# Fitting a minibinder to an AcrR family regulator

How can a small protein cover a surface that mixes greasy and charged chemistry? This site, on an AcrR family transcriptional regulator from Nocardioides, sets helical leucines and aromatics among polar side chains, beside a charged loop. Burying the former is generally favorable, but burying the latter without partners is costly.

Target sequence: MARPREISVTAVRDAALDVFREHGYERTSMHDLAEHTGAGNGSIYAAFGSKRGLFLAALEAYCGARITLTSEAMAGEDGAREAVRRYLRSIADDCTADPRRLGCLMVRSLAELADRDPEVVGICRRTLDAMEERIAARIGTGTGAGTLAHEILLFSQALIQAGATATSRRELRDSADAYVDRLALA

Starting binder, 89 residues: GDSDEEEKVEKELTAFQAKFLLMQAQGLELYAAVIKPKQAKKVAKLVEKAKEALEKMADKVKKFGGDKKIQKNYKKAMALAKKILKALA

Here is the predicted structure of the unmutated complex.
Amino acid sequence: MARPREISVTAVRDAALDVFREHGYERTSMHDLAEHTGAGNGSIYAAFGSKRGLFLAALEAYCGARITLTSEAMAGEDGAREAVRRYLRSIADDCTADPRRLGCLMVRSLAELADRDPEVVGICRRTLDAMEERIAARIGTGTGAGTLAHEILLFSQALIQAGATATSRRELRDSADAYVDRLALA
Amino acid sequence: GDSDEEEKVEKELTAFQAKFLLMQAQGLELYAAVIKPKQAKKVAKLVEKAKEALEKMADKVKKFGGDKKIQKNYKKAMALAKKILKALA
């Protein structure tokens, strides 16, 4: 008797992420997910419970990766200015890594589902808060650190939106540098 | 009651949706001011229109909860976001 092929939960989730980024939640069918992931409907159901379960797992993974990117950029001893530069450059690189320019799953998910899915909102709210907290912690305890961290988060969101257009990686990185160079950071 | 809790949750979700879109618009305004100063006034006008649409959305959520007119203002704000991105290109 041939063994069923073992399905990696992580691989299925990551493949589904691209489908949801391209088509959104509502227009993605279980058939689309089975085709793109290479997993049967039964295996997806067993691992994730539903289309919504797979979507939430993908969204959490996407948002977790954004928090990790922020934490990694803020690490090191090279001063707050260079940490923020590294962060914004990493956002520019991430936004242009896929030539399809699929945009941000968090932005798409909130546009589609925020008015009716509290778990989507909860994941996204916690992610935005976590990123802002890490930026603020890197800047330090000086007056205005929270306000500056919020401004940096705002600029990162603008880079993400520009990255979904035809704006080149070089232009986005230059934009990050130009913004960082004007900040009053050590 | 359960109905009251559902209405409260819906208002909070819609308020967050409006807040998030405002954050996106404010980010684009900042980007234009720093990166595309020749477009900054045009972008600021578009952002102000988006803010007005989102404020009207927030007012209606407070008074009536979700309805068709709230989604009209959301759709208007999204269309303005597209115009802002085009102005920055």
């Amino acid at each position: 008797m041939a063994r069923p092929r073992e399905i990696s939960v992580t691989a299925v989730r990551d493949a589904a992420l691209d489908v949801f980024r391209e088509h959104g939640y509502e227009r993605t069918s279980m058939h689309d997910l089975a085709e793109h992931t290479g997993a049967g409907n039964g295996s997806i159901y067993a691992a994730f419970g539903s289309k919504r379960g797979l979507f939430l797992a993908a969204l959490e993974a996407y948002c977790g990766a954004r928090i990790t990117l922020t934490s990694e950029a803020m690490a090191g001893e090279d001063g707050a200015r260079e940490a923020v530069r590294r962060y914004l450059r990493s956002i520019a690189d991430d936004c242009t890594a896929d030539p399809r320019r699929l945009g941000c799953l968090m932005v798409r998910s909130l546009a589609e589902l925020a008015d009716r899915d509290p778990e989507v909102v909860g994941i996204c709210r916690r992610t935005l808060d976590a990123m802002e907290e890490r930026i603020a912690a890197r800047i330090g305890t000086g007056t205005g650190a929270g306000t500056l961290a919020h401004e940096i988060l705002l600029f990162s969101q603008a880079l993400i939106q520009a990255g979904a257009t035809a704006t080149s990686r070089r232009e986005l990185r230059d934009s990050a540098d130009a913004y960082v160079d004007r900040l009053a950071l050590a | 009651g359960d109905s009251d809790e559902e209405e409260k949750v819906e208002k909070e979700l819609t308020a967050f949706q409006a807040k998030f879109l405002l954050m996106q618009a404010q980010g684009l305004e900042l980007y234009a001011a720093v990166i595309k100063p020749k477009q900054a006034k045009k972008v600021a006008k578009l952002v102000e229109k988006a803010k007005e649409a989102l404020e009207k959305m927030a007012d209606k959520v407070k008074k009536f909860g979700g309805d068709k007119k709230i989604q009209k203002n959301y759709k208007k704000a999204m269309a303005l976001a597209k115009k802002i991105l085009k102005a920055l290109a």

All structures and binding outcomes here are computed, not measured. Mutations are always in the binder, and each mutant is compared with the current lead, initially the starting design.

## 1. Positions 13, 26 and 30

Problem: Binder L13 touches target D115, R116, P118 and V121; binder Q26 meets target L154; binder L30 meets target E151, F155 and Y179. What follows from L to A at position 13, Q to N at 26 and L to I at 30?

Solution: The mutant badly underperforms in silico. A13 keeps only target V121, N26 grazes L154, and I30 trades F155 for L154. Lost packing probably matters, though no single mutation can be blamed.

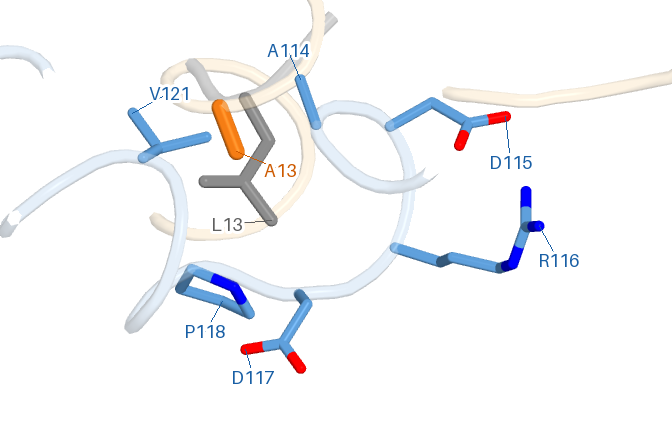
L to A at position 13 beside target D115, R116, P118 and V121, with the old side chain gray, the new orange and the target blue. Dashes in these pictures mark polar contacts in a single prediction; the description keeps to bonds found in a majority of the models.

## 2. Positions 24, 26 and 30

Problem: Binder Q24 hydrogen-bonds to target Q157 and Q161, while binder Q26 and L30 cover target L154 and F155. What about Q to R at position 24, Q to E at 26 and L to Y at 30?

Solution: It underperforms severely in silico. No reliable bound arrangement emerges, so the cause stays unclear.

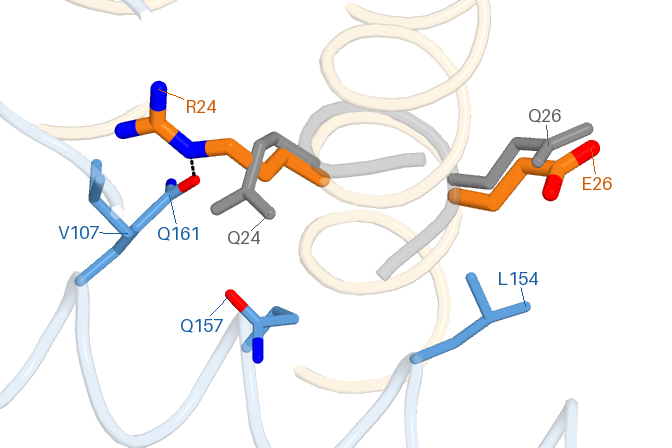
Q to R at position 24 and Q to E at 26, with target L154, Q157 and Q161.

## 3. Positions 20, 35 and 50

Problem: Binder F20 contacts target V107, L110 and L128; binder I35 contacts target F155 and S175; binder A50 has no steady partner. How do F to Y at position 20, I to S at 35 and A to L at 50 fare?

Solution: This mutant outperforms in silico and becomes the current lead. Y20 keeps the ring's contacts, S35 hydrogen-bonds to target S175, and L50 stays off the interface. Binder Y31 loses its S175 hydrogen bond but reaches target L159 and A162. Better nonpolar packing may help, but the credit cannot be divided.

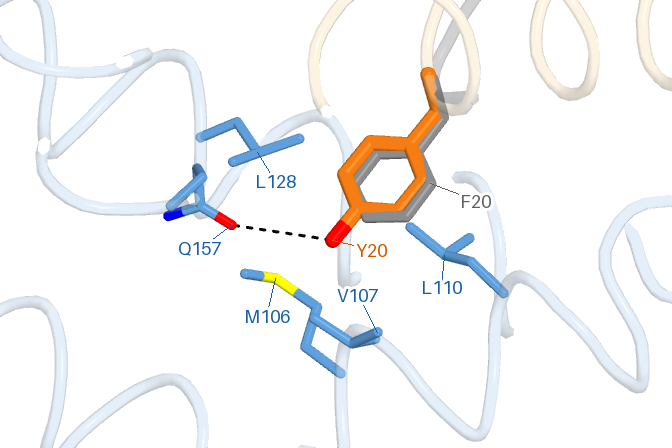
F to Y at position 20, with target V107, L110 and L128.

## 4. Positions 16, 23 and 27

Problem: Binder F16 lies against target L110, V121 and R125, and binder M23 against target L128, L154 and Q157. Binder G27 skims target L154 and A158. What comes of F to I at position 16, M to L at 23 and G to N at 27?

Solution: In silico it falls far behind, without a trustworthy placement on the target. Losing the ring or crowding the glycine's spot could each contribute.

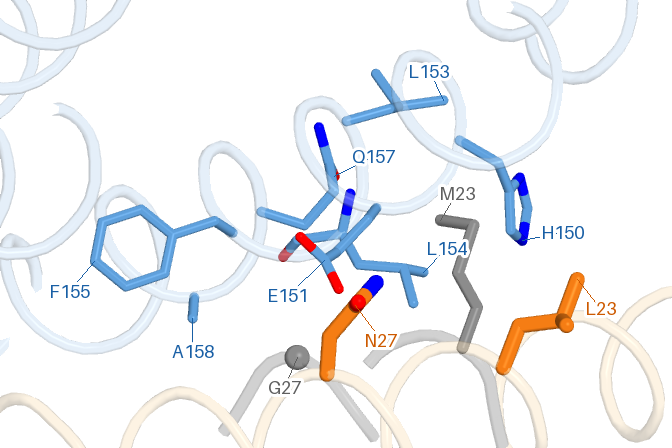
M to L at position 23 and G to N at 27, overlaid on the earlier pose near target L154, Q157 and A158.

## 5. Position 28

Problem: Binder L28 rests on target A158 and Q161. What does L to Y at position 28 do?

Solution: The mutant underperforms in silico. Y28 keeps both contacts and hydrogen-bonds to target Q161, but binder Q24 loses its own bond there, and binder M23 and Y31 shed contacts. The ring probably unsettles its neighbors.

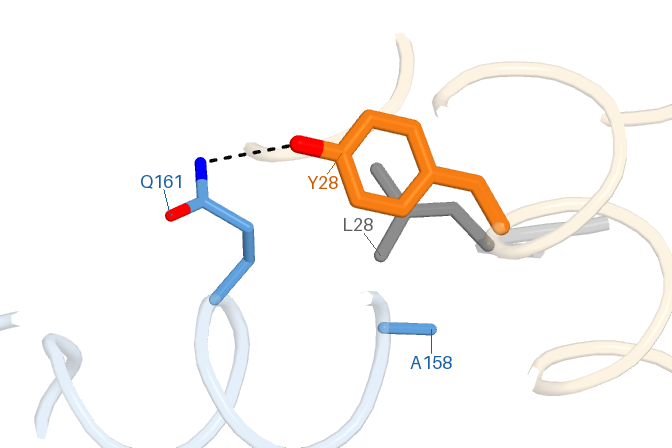
L to Y at position 28, with target A158 and Q161.

## 6. Position 13

Problem: Binder L13 sits by target D115, R116, P118 and V121. How does L to F at position 13 compare?

Solution: Phenylalanine underperforms in silico, despite also reaching target A114 and D117. A rigid ring may fit this charged loop poorly.

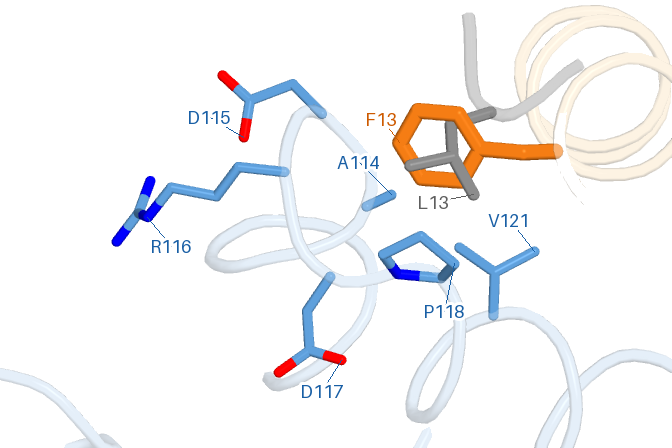
L to F at position 13, with target A114 through P118 and V121.

## 7. Position 53

Problem: Binder A53, in the second helix, has no lasting target contact. Does A to Q at position 53 matter?

Solution: The mutant outperforms in silico and takes over as the current lead. Q53 also stays clear of the target, while binder M23 shifts from target L128 to L153. The contacts do not explain the gain.

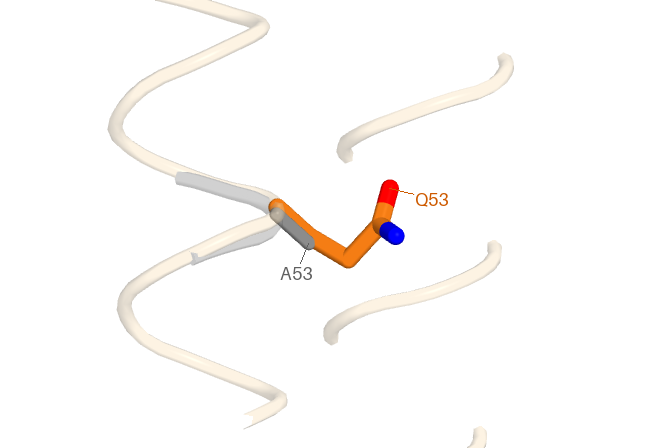
A to Q at position 53, with no target residue near enough to draw.

## 8. Position 27

Problem: Binder G27 only brushes target L154 and A158. What happens with G to Y at position 27?

Solution: It underperforms in silico. Y27 contacts target L154, Q157, A158 and Q161, and salt bridges form elsewhere, but binder Y20 loses target V107, L128 and a hydrogen bond to Q157. The added bulk may wedge the helix away.

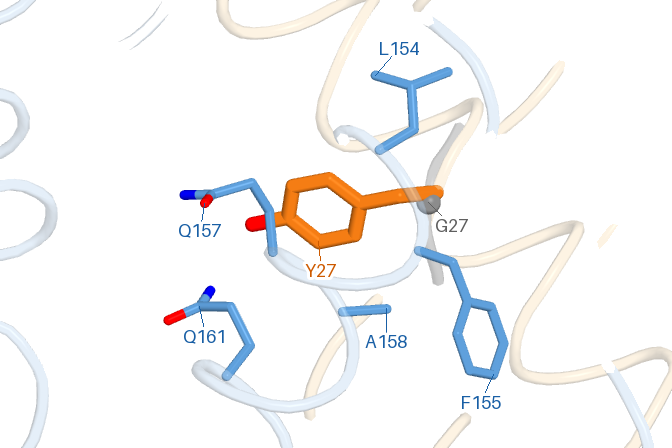
G to Y at position 27, with target L154, Q157, A158 and Q161.

## 9. Position 23

Problem: Binder M23 touches target L153, L154 and Q157. What is the effect of M to Q at position 23?

Solution: The two designs are about level in silico, so methionine stays. Q23 retains only target L154, suggesting that the other contacts are dispensable.

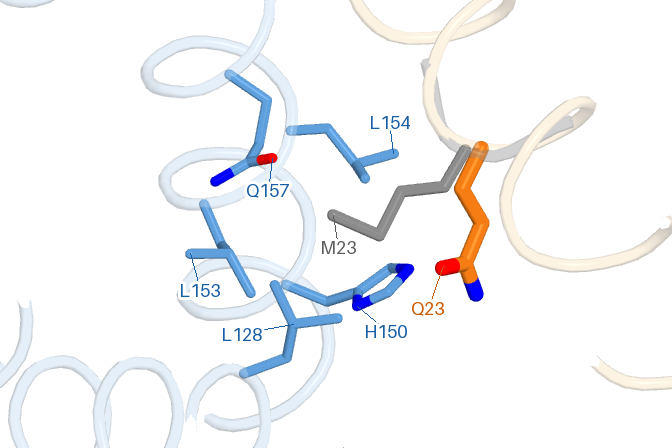
M to Q at position 23, with target L153, L154 and Q157.

## 10. Position 38

Problem: Binder K38 has no regular target partner. What does K to S at position 38 bring?

Solution: Serine outperforms in silico, making this the current lead. S38 has no steady contact either, but binder K36 gains a salt bridge to target D174 and binder V34 reaches target S175. Binder Q17 and Y20 lose contacts. Any benefit is presumably indirect, perhaps through repositioning the neighboring binder loop.

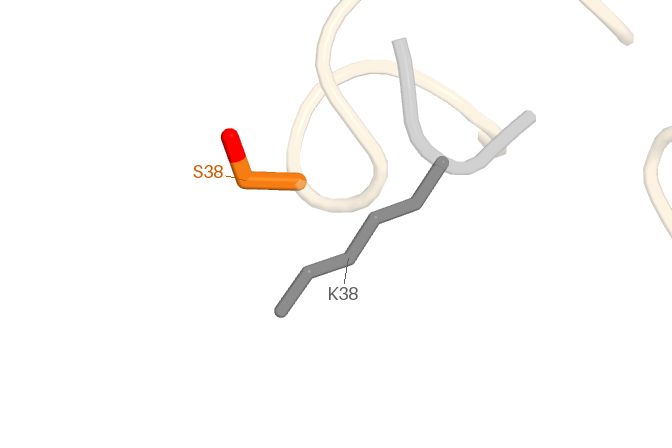
K to S at position 38, with the old binder overlaid on the new pose and no target residue near enough to draw.

## 11. Position 13

Problem: Binder L13 still meets target D115, R116, P118 and V121. How does L to M at position 13 fare?

Solution: It roughly ties in silico, and leucine is kept. M13 swaps target V121 for D117. Its flexible chain may adapt where phenylalanine cannot.

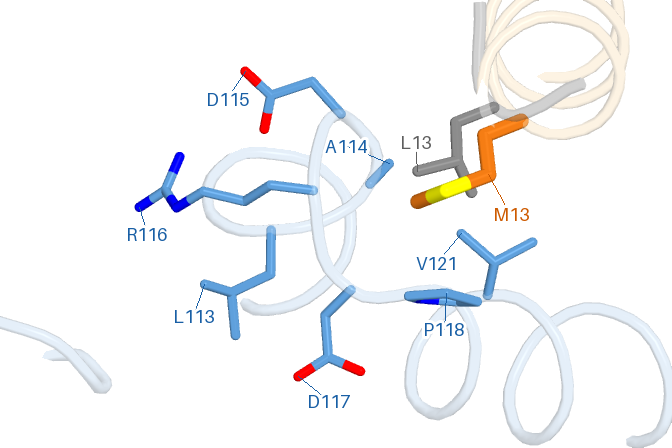
L to M at position 13, with target D115 through P118 and V121.

## 12. Position 9

Problem: Binder V9 grazes target P118. What follows from V to S at position 9?

Solution: Little changes in silico, so valine remains. S9 makes the same glancing contact, which probably contributes little.

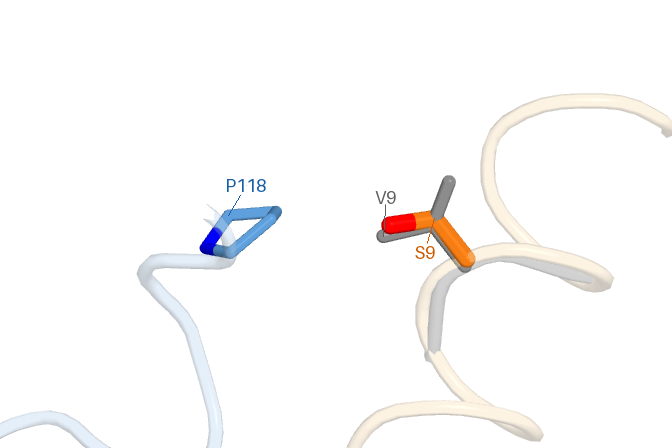
V to S at position 9, with target P118.

## 13. Position 30

Problem: Binder L30 lies against target E151 and F155. What about L to A at position 30?

Solution: The mutant underperforms heavily in silico. A30 scarcely reaches target F155, and the binder's salt bridges to target D174 and E171 disappear. Leucine likely covers the aromatic ring and steadies this end of the interface.

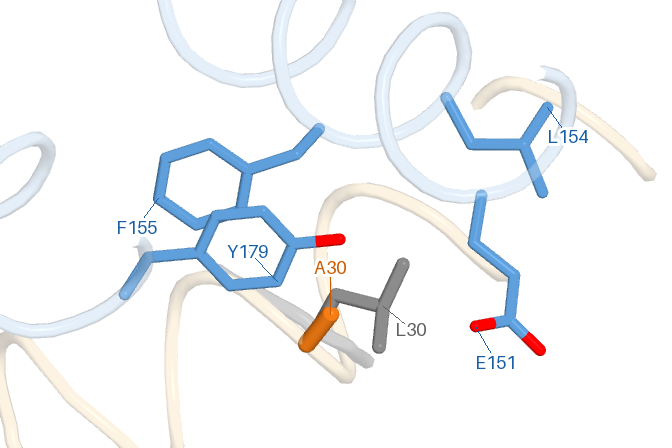
L to A at position 30, with target E151, L154, F155 and Y179.

## 14. Positions 14, 23 and 30

Problem: Binder T14 has no steady partner, binder M23 meets target L128, L153 and L154, and binder L30 meets target E151 and F155. How do T to V at position 14, M to Y at 23 and L to E at 30 compare?

Solution: Together they underperform in silico. V14 remains uninvolved, Y23 touches target H150 and L154, and E30 contacts F155 and Y179 while forming a salt bridge with R182. Charge beside a greasy patch may be costly, but the effects are not separable.

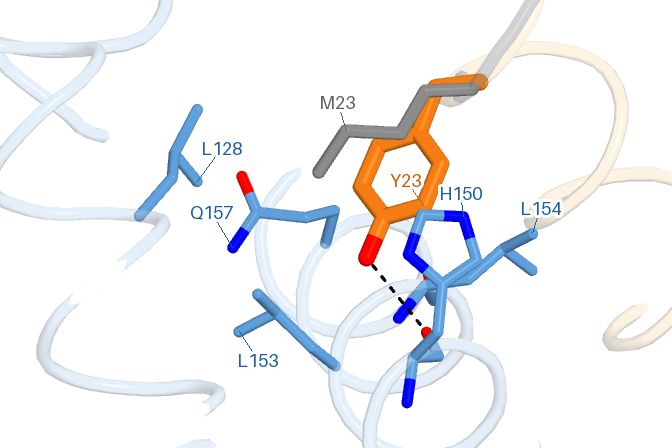
M to Y at position 23, with target L128, H150, L153 and L154.

## 15. Position 43

Problem: Binder V43 makes no consistent target contact. Does V to T at position 43 matter?

Solution: It performs much the same in silico and is not adopted. The similarly shaped T43 also stays off the target.

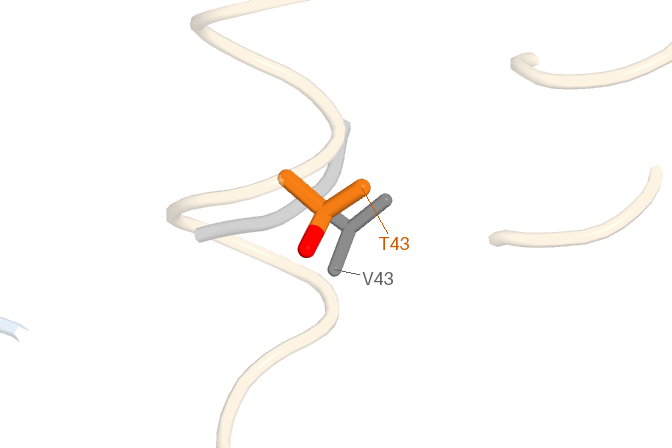
V to T at position 43, with no target residue near enough to draw.

## What this target wants

Mutant 10 is the best design, far outperforming the start in silico with a confidently predicted interface. It carries Y20, S35, S38, L50 and Q53.

Final binder: GDSDEEEKVEKELTAFQAKYLLMQAQGLELYAAVSKPSQAKKVAKLVEKLKEQLEKMADKVKKFGGDKKIQKNYKKAMALAKKILKALA

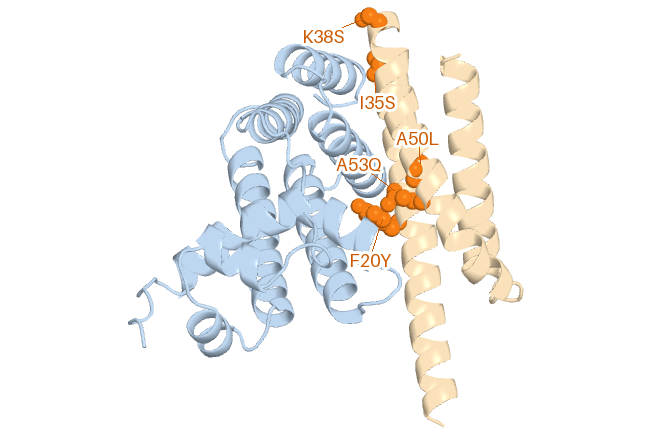
The final complex, with the target pale blue, the binder pale orange and the changed side chains as orange spheres.

The predictions favor a largely nonpolar face on the binder's first helix. The clearest case is leucine at 30, against target F155. Position 13 suits leucine or methionine near target P118, and 28 suits leucine against target A158.

The modelled interface also relies on aromatics at 16 and 20 over target L110, and on binder Y31 and V34 around target F155, although none was tested alone. At the edge, binder K36 and K42 pair with target D174 and E171. Positions 9, 23 and 43 tolerate the polar replacements tried singly, and Q53 and S38 are favored without steady target contact.

The predictions argue against alanine at 30 and against the aromatic rings tried at 13, 27 and 28, where extra contacts come with poorer computed binding.